# Substitutions in an antibody Fv against a VapC family toxin

The target was a type II toxin-antitoxin system VapC family toxin from Bacteroidota.

Target sequence: MNGNKVVLDSNIIIYLTKKQVEGTFLLNYDEVYVSIVAYMEVLGFHFTDPQEQQGTEEFLRQVEIIHTDFLIADFVIGYRKTRKIKLPDAITLATARRLNADLITVNEQDFRGLDPLVRIVVPPLIDR

Starting Fv, numbered sequentially along each chain: VH: EVQLVESGGSVVQPGRALRLSCAASGIELFLQSMYWVRQAPGKGLEWLGVIGAFRRSTYYADSVKGRFTISRDNSKNTLYLQMNSLRIEDTAVYYCAKGRRSRGRPYYVMDVWGQGTTVTVSS VL: QSVLTQPRSVSGSPGQSVTISCTGTSSDVGGGYYISWYQQHPGKAPKFMIYDDSIRESGVPDRFSGSKSGNTASLIISGLQAEDEADYYCSSSEDDTNHVFGGGTQLTVL

Structure prediction before any mutation:
């Protein structure tokens, strides 16, 4: 497990731009990644506030976007045989496994125990 | 709208030090790779260095390594260039620029630039 | 060493097309690196125009286009207008730690 790398799920990205988590947890990582499917989920979201959309787009321009490959696919297939997990979530977890990265999420229960080689991190929520 | 405003340029003598500032608005600096670029009178653009986003380090062009230091103050949302042991050839307009990845790839472009601040090093 | 070579100057007449070249080594331009282009009017800061060899930044007129073949990237300006008179720089990078600018090309509109 390498504590220098992190993959963000789609919900954590939305929470960052809405100021629902402090972005300072990112100062613990050299490399910040987002899977291509989380990228699509976040930017395909209908934002009602143009400033939030703009902030989200700007944030995503600072991170490396990871496309799927057959190594990620093999992890995803294994996860979905083990547990009923949504395909985008399985891809995000598999991306973290592929990169030897932490996974940061607001919904630890979606991932708990599915891949013991991926450290799941839940940052504190900002009240209000 | 992202805006960058440089300040601190002046006329100084060789061997002196000077600190430039780059105030940012519309972004949080710790989330960005930030660059310094200079342009001597009548010359092209010269990349000087970067302070990386997140926990990433600073890196410098060989021409200024050891003399210049890039830092940021996240509480003031301000980028700094500390220039020590200034030389006449350091005379230039100094720009700060915001980096971004090109469509999520590992390489970068400089998508927003400040208007520049002028440093003149002369006896 | 990474060096991006541009012609010192090019010129064209209004309504014509001009091409500004940016030549590197196979490890720069031809080796999977991407080229960006910047426009600079006199006394002004550079303006980001083209990335990924050929993609226009938002707000850039479609008469500006980019391409790459072998070790040479090209900025093509069609329907040349007087306000296109400026200096143009190509740039490449491998990551956020290594950035190179070309020497710049002065475009004159006659």
């Amino acid at each position: 497990m390498n504590g220098n790398k992190v993959v963000l799920d789609s919900n954590i990205i939305i929470y960052l731009t809405k100021k629902q988590v402090e972005g300072t947890f990112l100062l613990n990582y050299d490399e910040v990644y987002v899977s291509i499917v989380a990228y699509m989920e976040v930017l395909g979201f209908h934002f009602t506030d143009p400033q939030e959309q703009q902030g989200t787009e700007e944030f995503l321009r600072q991170v490396e976007i990871i496309h799927t490959d057959f190594l990620i696919a093999d992890f995803v297939i294994g996860y979905r045989k083990t547990r009923k997990i949504k395909l985008p979530d399985a891809i995000t977890l598999a991306t973290a496994r592929r990169l030897n990265a932490d996974l940061i999420t607001v919904n630890e229960q979606d991932f708990r125990g599915l891949d013991p080689l991926v450290r799941i991190v839940v940052p504190p929520l900002i009240d209000r | 709208e992202v805006q960058l405003v440089e300040s601190g340029g002046s006329v100084v003598q060789p061997g002196r030090a000077l600190r430039l500032s780059c105030a940012a608005s519309g972004i949080e600096l710790f989330l960005q790779s930030m660059y310094w670029v200079r342009q001597a009178p009548g010359k092209g653009l010269e990349w000087l260095g970067v302070i990386g986003a997140f926990r990433r380090s600073t890196y410098y062009a060989d021409s200024v390594k050891g003399r210049f230091t890039i830092s940021r103050d996240n509480s003031k949302n301000t980028l700094y260039l500390q220039m020590n042991s200034l030389r006449i050839e350091d005379t230039a307009v100094y720009y700060c620029a915001k980096g971004r990845r090109s469509r999520g790839r590992p390489y970068y472009v400089m998508d927003v630039w400040g208007q520049g601040t002028t440093v003149t090093v002369s006896s | 060493q990474s060096v991006l070579t541009q012609p010192r100057s090019v010129s064209g007449s209004p309504g014509q097309s001009v091409t500004i070249s940016c030549t590197g080594t196979s490890s720069d331009v031809g080796g999977g690196y991407y080229i960006s282009w910047y426009q600079q009017h006199p006394g002004k800061a550079p303006k980001f125009m083209i990335y990924d060899d050929s993609i226009r930044e938002s707000g850039v007129p479609d008469r500006f286009s980019g391409s790459k073949s072998g070790n040479t990237a090209s900025l093509i300006i069609s329907g040349l207008q007087a306000e296109d008179e400026a200096d143009y720089y190509c740039s490449s990078s491998e990551d956020d730690t290594n950035h190179v600018f070309g020497g710049g090309t002065q475009l004159t509109v006659l």

Every structure and every effect on binding described here came from computation, and none was measured in an experiment.

## Design 1: VH E28D+Q32M+F54P+G99A

Predicted affinity for VH E28D+Q32M+F54P+G99A declined from that of the starting Fv. In CDR-H1, VH E28 had formed a salt bridge with target K19, which the shorter aspartate lost. VH M32 lay against target E58 and Q62 but lacked the glutamine's hydrogen bond to Q62.

In CDR-H2, VH F54 had rested on target L26 and V32, whereas proline reached only V32. Neighboring VH R55 also lost its hydrogen bonds to the target backbone at N28 and Y29. In CDR-H3, VH A99 preserved the backbone hydrogen bond to target Q62. Any of the losses could have contributed, and the starting Fv remained the current lead.

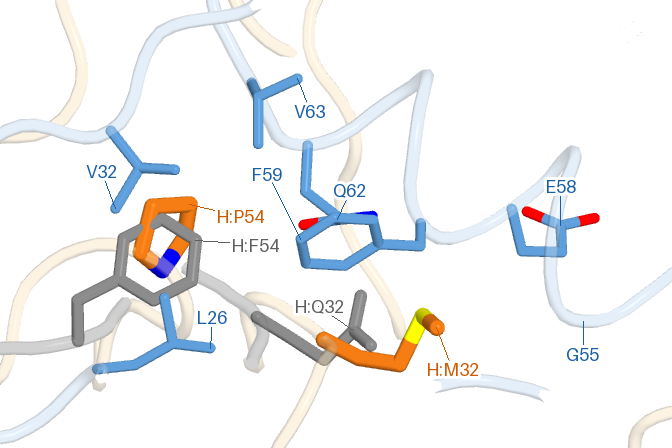
VH F54P and Q32M, with old side chains in gray, new ones in orange, and target residues including L26, V32, E58 and Q62 in blue. Dashes in these pictures mark polar contacts in a single prediction; the discussion ignores those that don't recur across predictions.

## Design 2: VH G99N+G104L

VH G99N+G104L was predicted to make the antibody a far weaker binder than the current lead. Both CDR-H3 glycines had made hydrogen bonds through their backbones, VH G99 to target Q62 and VH G104 to the backbone of target I65. The variant could not be placed reliably on the target, so its contacts were unknown. Glycine permits tight approaches and unusual backbone angles, which larger residues may have prevented at either position.

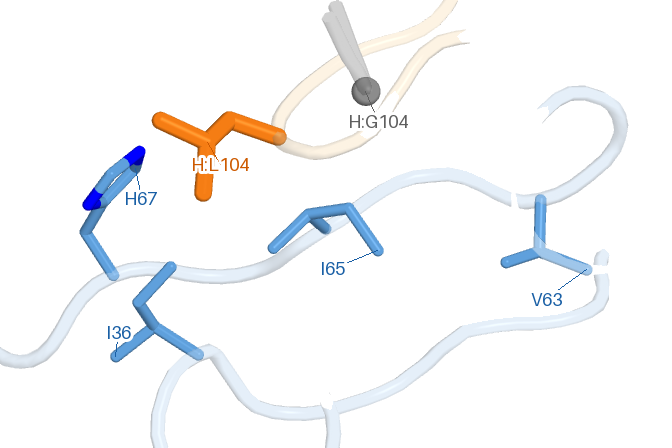
VH G104L laid onto the current lead's pose, near target I36, V63, I65 and H67.

## Design 3: VH P106F

I'd call VH P106F a heavy loser for predicted binding. This CDR-H3 proline had only grazed target E64, yet replacing it left no trustworthy binding pose. So slight a contact did not explain the result. Proline may have held the loop in shape, or the aromatic ring may have been too bulky.

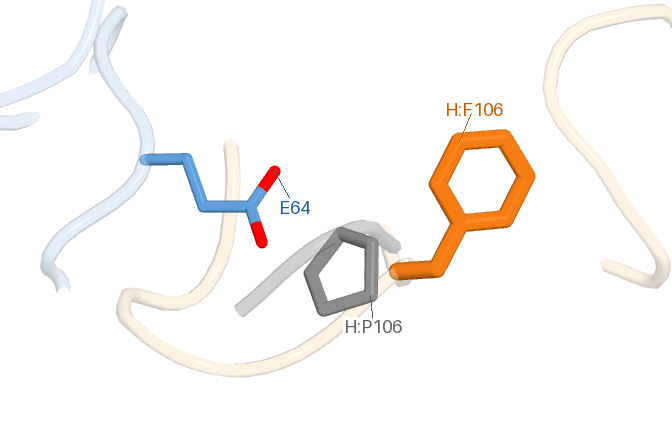
VH P106F superimposed on the current lead's pose, beside target E64.

## Design 4: VH F54W+D111R

Computed affinity for VH F54W+D111R fell far below that of the current lead. VH D111 in CDR-H3 had sat near the like charge of target E58, so arginine might have offered an attraction. Tryptophan, however, put a larger ring where VH F54 had fitted against target L26 and V32. No dependable pose emerged, and the two effects could not be separated.

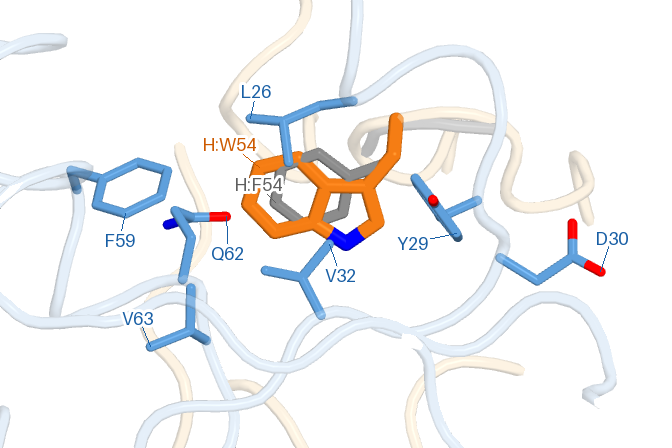
VH F54W among target residues including L26, V32, F59 and V63.

## Design 5: VH F54I

VH F54I rendered the modelled antibody far less potent at binding than the current lead. Isoleucine is hydrophobic too, but it is shorter than phenylalanine and branches next to the backbone. With this substitution alone, the antibody's placement became uncertain, suggesting that the patch at target L26 and V32 needed the ring's reach or flat shape as well as its nonpolar character.

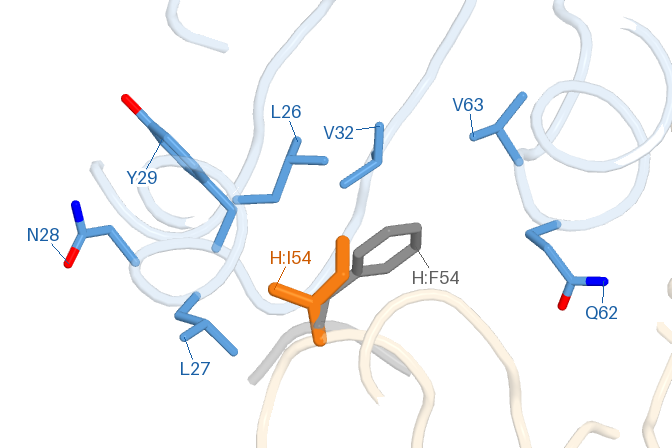
VH F54I overlaid on the current lead's pose, with target residues including L26, L27, V32 and V63.

## Design 6: VL N98R

I'd call VL N98R about neutral for predicted binding. Neither asparagine nor arginine at this CDR-L3 position made a lasting contact with the target, so the added charge apparently had no partner. The substitution was not kept.

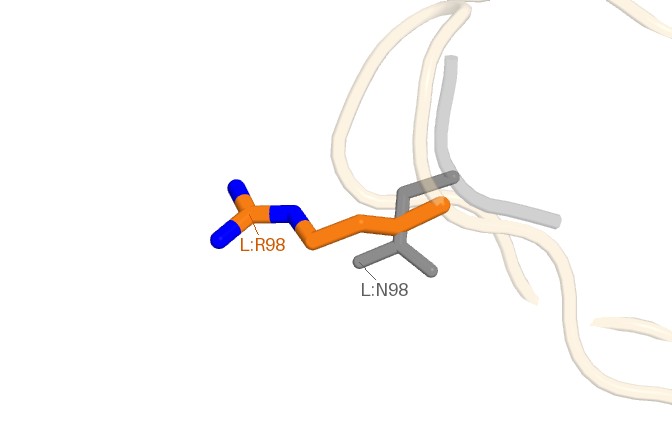
VL N98R, with no target residue near enough to be drawn.

## Design 7: VH E28D+S33P

Expected affinity for VH E28D+S33P dropped steeply from that of the current lead. As in design 1, aspartate at VH 28 gave up the salt bridge to target K19. VH P33, like the serine before it, only brushed target Q62.

The whole pose shifted, however. VH Q32 stopped packing against target Q62 and VH R55 let go of target N28, while CDR-H2 picked up contacts with target L27, D30 and Q62. Proline may have distorted CDR-H1, although its effect was not isolated.

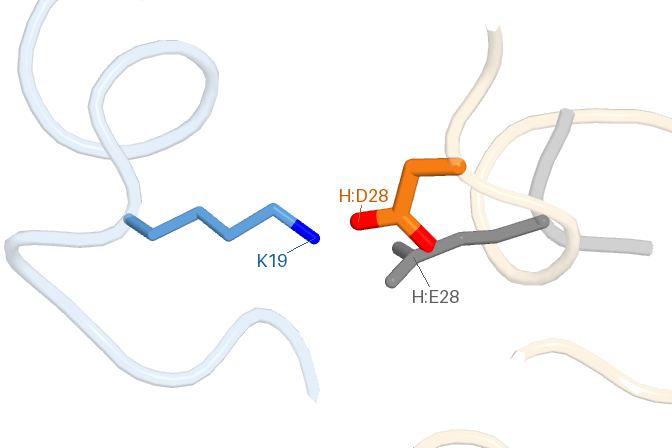
VH E28D beside target K19.

## Design 8: VH Q32Y+R55K

VH Q32Y+R55K was predicted to leave the antibody less potent at binding than the current lead. VH Y32 leaned on target E58 and Q62 but, like methionine earlier, lost the hydrogen bond to Q62. VH K55 kept the backbone pairing with target Y29, while giving up arginine's salt bridge to D30 and hydrogen bonds to N4 and N28.

CDR-H3 also lost contacts with target R61 and Q62, although VH R103 gained a hydrogen bond to target Y39. The lost polar contacts plausibly outweighed the gains, and the starting Fv was still the current lead.

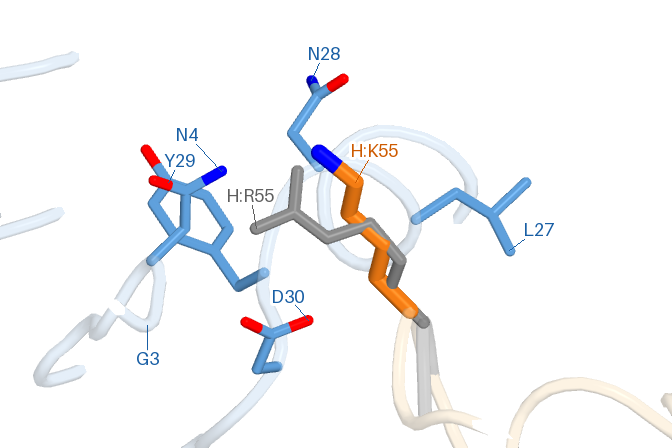
VH R55K near target N4 and L27 through D30.

## Design 9: VH S33T+R55K+R56G+R100F

I'd call VH S33T+R55K+R56G+R100F a winner for predicted binding. VH T33 gained a backbone hydrogen bond to target Q62. VH F100 lay against target R61 as arginine had, but without bringing two positive charges together, and aromatic rings generally pair well with arginine.

There were also losses. VH K55 and G56 gave up salt bridges to target D30 and E31, respectively, and VH R101 lost some contact with target Q62 and V63. Meanwhile, VH S57 gained a hydrogen bond to target D30. Relief of repulsion and the new bonds may have tipped the balance, but no single substitution could be credited. All four were carried into the current lead.

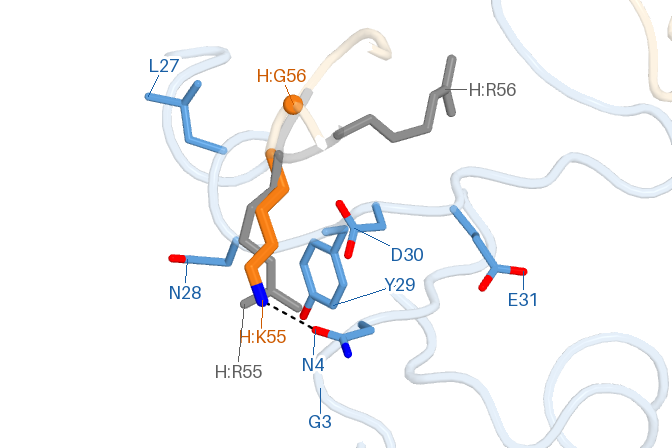
VH R55K and R56G with target residues including N4, Y29, D30 and E31.

## Design 10: VH M110I

Predicted affinity for VH M110I improved on that of the current lead, and the substitution was kept. Neither residue at this CDR-H3 position touched the target consistently, and VH R101 lost its packing against target R61, so the contacts did not explain the gain. The less flexible isoleucine may have steadied the base of the loop.

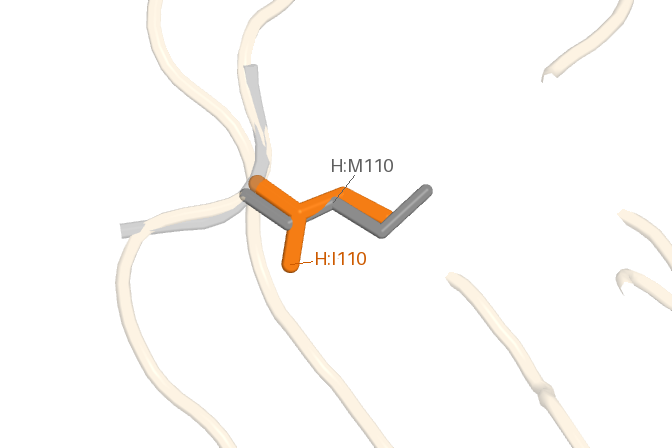
VH M110I, with no target residue close enough to show.

## Design 11: VH F54H

VH F54H was expected to make the antibody bind less strongly than the current lead. By this stage, VH F54 reached target F59 as well as L26 and V32. Histidine kept the latter two contacts but lost F59. Its smaller, more polar ring probably suited this hydrophobic patch less well, and phenylalanine stayed.

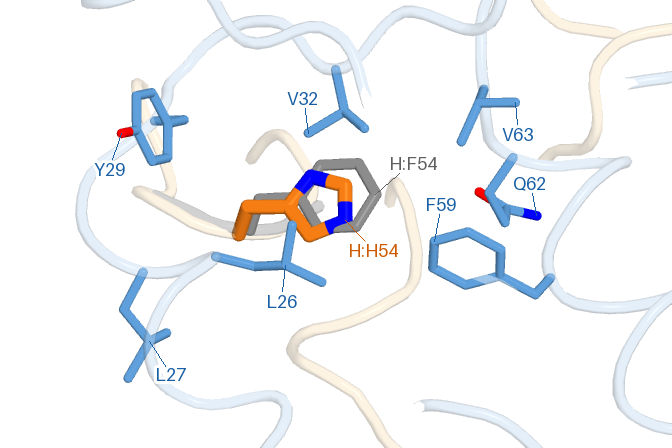
VH F54H among target residues including L26, V32 and F59.

## Design 12: VH F30Q+K55D+G99Y+G104L

I'd call VH F30Q+K55D+G99Y+G104L a loser for predicted binding, by a wide margin. No reliable pose was found, leaving only the old contacts as clues. VH F30Q removed a ring that had covered target G23 and L27, and VH K55D put a negative charge where lysine had lain against target D30. The two backbone-bonding glycines changed in design 2 were also replaced again. Any of these could have been harmful, and none was kept.

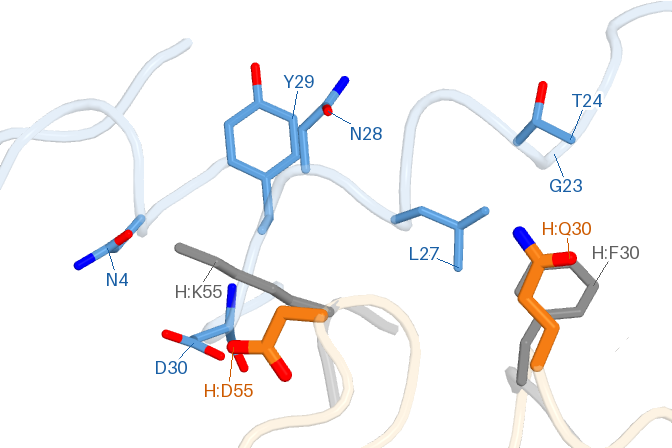
VH K55D and F30Q laid onto the current lead's pose, near target residues including G23, L27 and D30.

## Design 13: VH T33S+G104N

Modelled affinity for VH T33S+G104N declined from that of the current lead. Returning VH 33 to serine removed its backbone hydrogen bond to target Q62, and VH N104 lost the backbone pairing with target I65. VH F54 also lost touch with target F59, and VH R101 lost its hydrogen bond to target Q62. Threonine and glycine may each have helped position their loop's backbone, and both stayed.

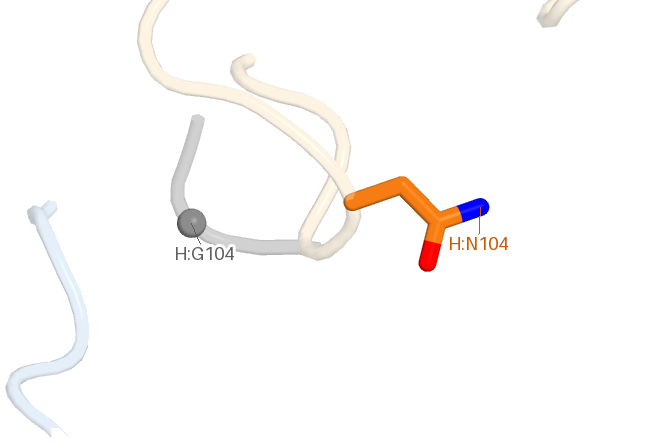
VH G104N, with the current lead laid onto the new pose and no target residue near enough to be drawn.

## Design 14: VH G52R+S57T

VH G52R+S57T was predicted to render the antibody more potent at binding than the current lead. In CDR-H2, VH G52 had made no stable target contact, whereas arginine formed both a salt bridge with target D30 and a hydrogen bond to its backbone. VH T57 preserved serine's hydrogen bond to the same aspartate. The new charge pairing offered a plausible explanation, though neither substitution was tested alone. Both were kept.

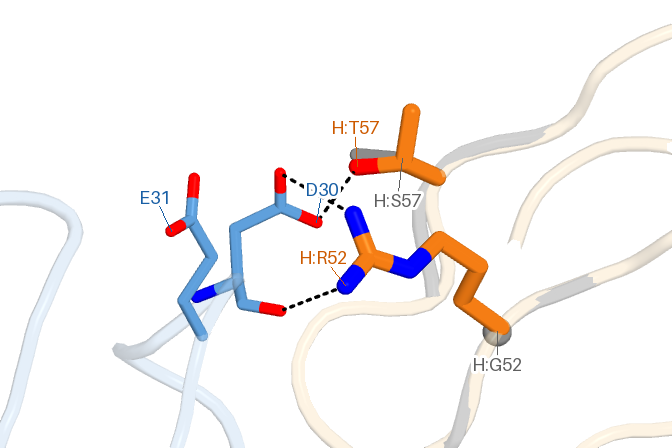
VH G52R and S57T beside target D30 and E31.

## The resulting Fv: VH S33T+G52R+R55K+R56G+S57T+R100F+M110I

Design 14 was the best overall, with a confidently modelled interface and far better predicted binding than the starting Fv.

Final sequence: VH: EVQLVESGGSVVQPGRALRLSCAASGIELFLQTMYWVRQAPGKGLEWLGVIRAFKGTTYYADSVKGRFTISRDNSKNTLYLQMNSLRIEDTAVYYCAKGFRSRGRPYYVIDVWGQGTTVTVSS VL: QSVLTQPRSVSGSPGQSVTISCTGTSSDVGGGYYISWYQQHPGKAPKFMIYDDSIRESGVPDRFSGSKSGNTASLIISGLQAEDEADYYCSSSEDDTNHVFGGGTQLTVL

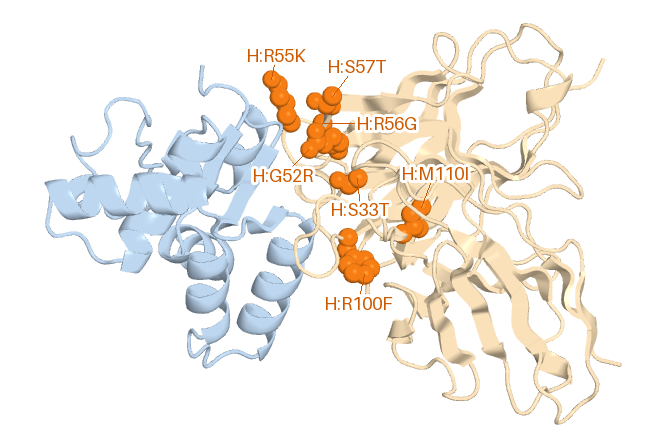
The final complex, with the target in pale blue, the antibody in pale orange, and side chains that differ from the start as orange spheres.

## What this target wanted from a binder

The predictions favored an interface carried by VH, with hydrophobic side chains at VH F30 against target G23 and L27, VH L31 against target F59, and VH F54 against target L26, V32, F59 and V63. Every design that replaced VH F54 fared worse, including both single substitutions.

Around that patch, they favored hydrogen bonds to target Q62 from VH Q32 and from the backbones of VH T33 and G99. Target D30 suited basic or hydrogen-bonding neighbors, supplied by VH R52, K55 and T57. In CDR-H3, the preferred arrangement had aromatic VH F100 on target R61, the long VH R101 along target Q62 to E64, and VH G104 paired with the backbone of target I65. Isoleucine was favored over methionine at VH 110 despite making no steady contact.

The predictions argued against VH P106F. Less directly, since these came only in combinations, they also disfavored replacing VH G99 or G104, losing the hydrogen bond of VH Q32, and placing proline at VH 33 or aspartate at VH 28 or 55.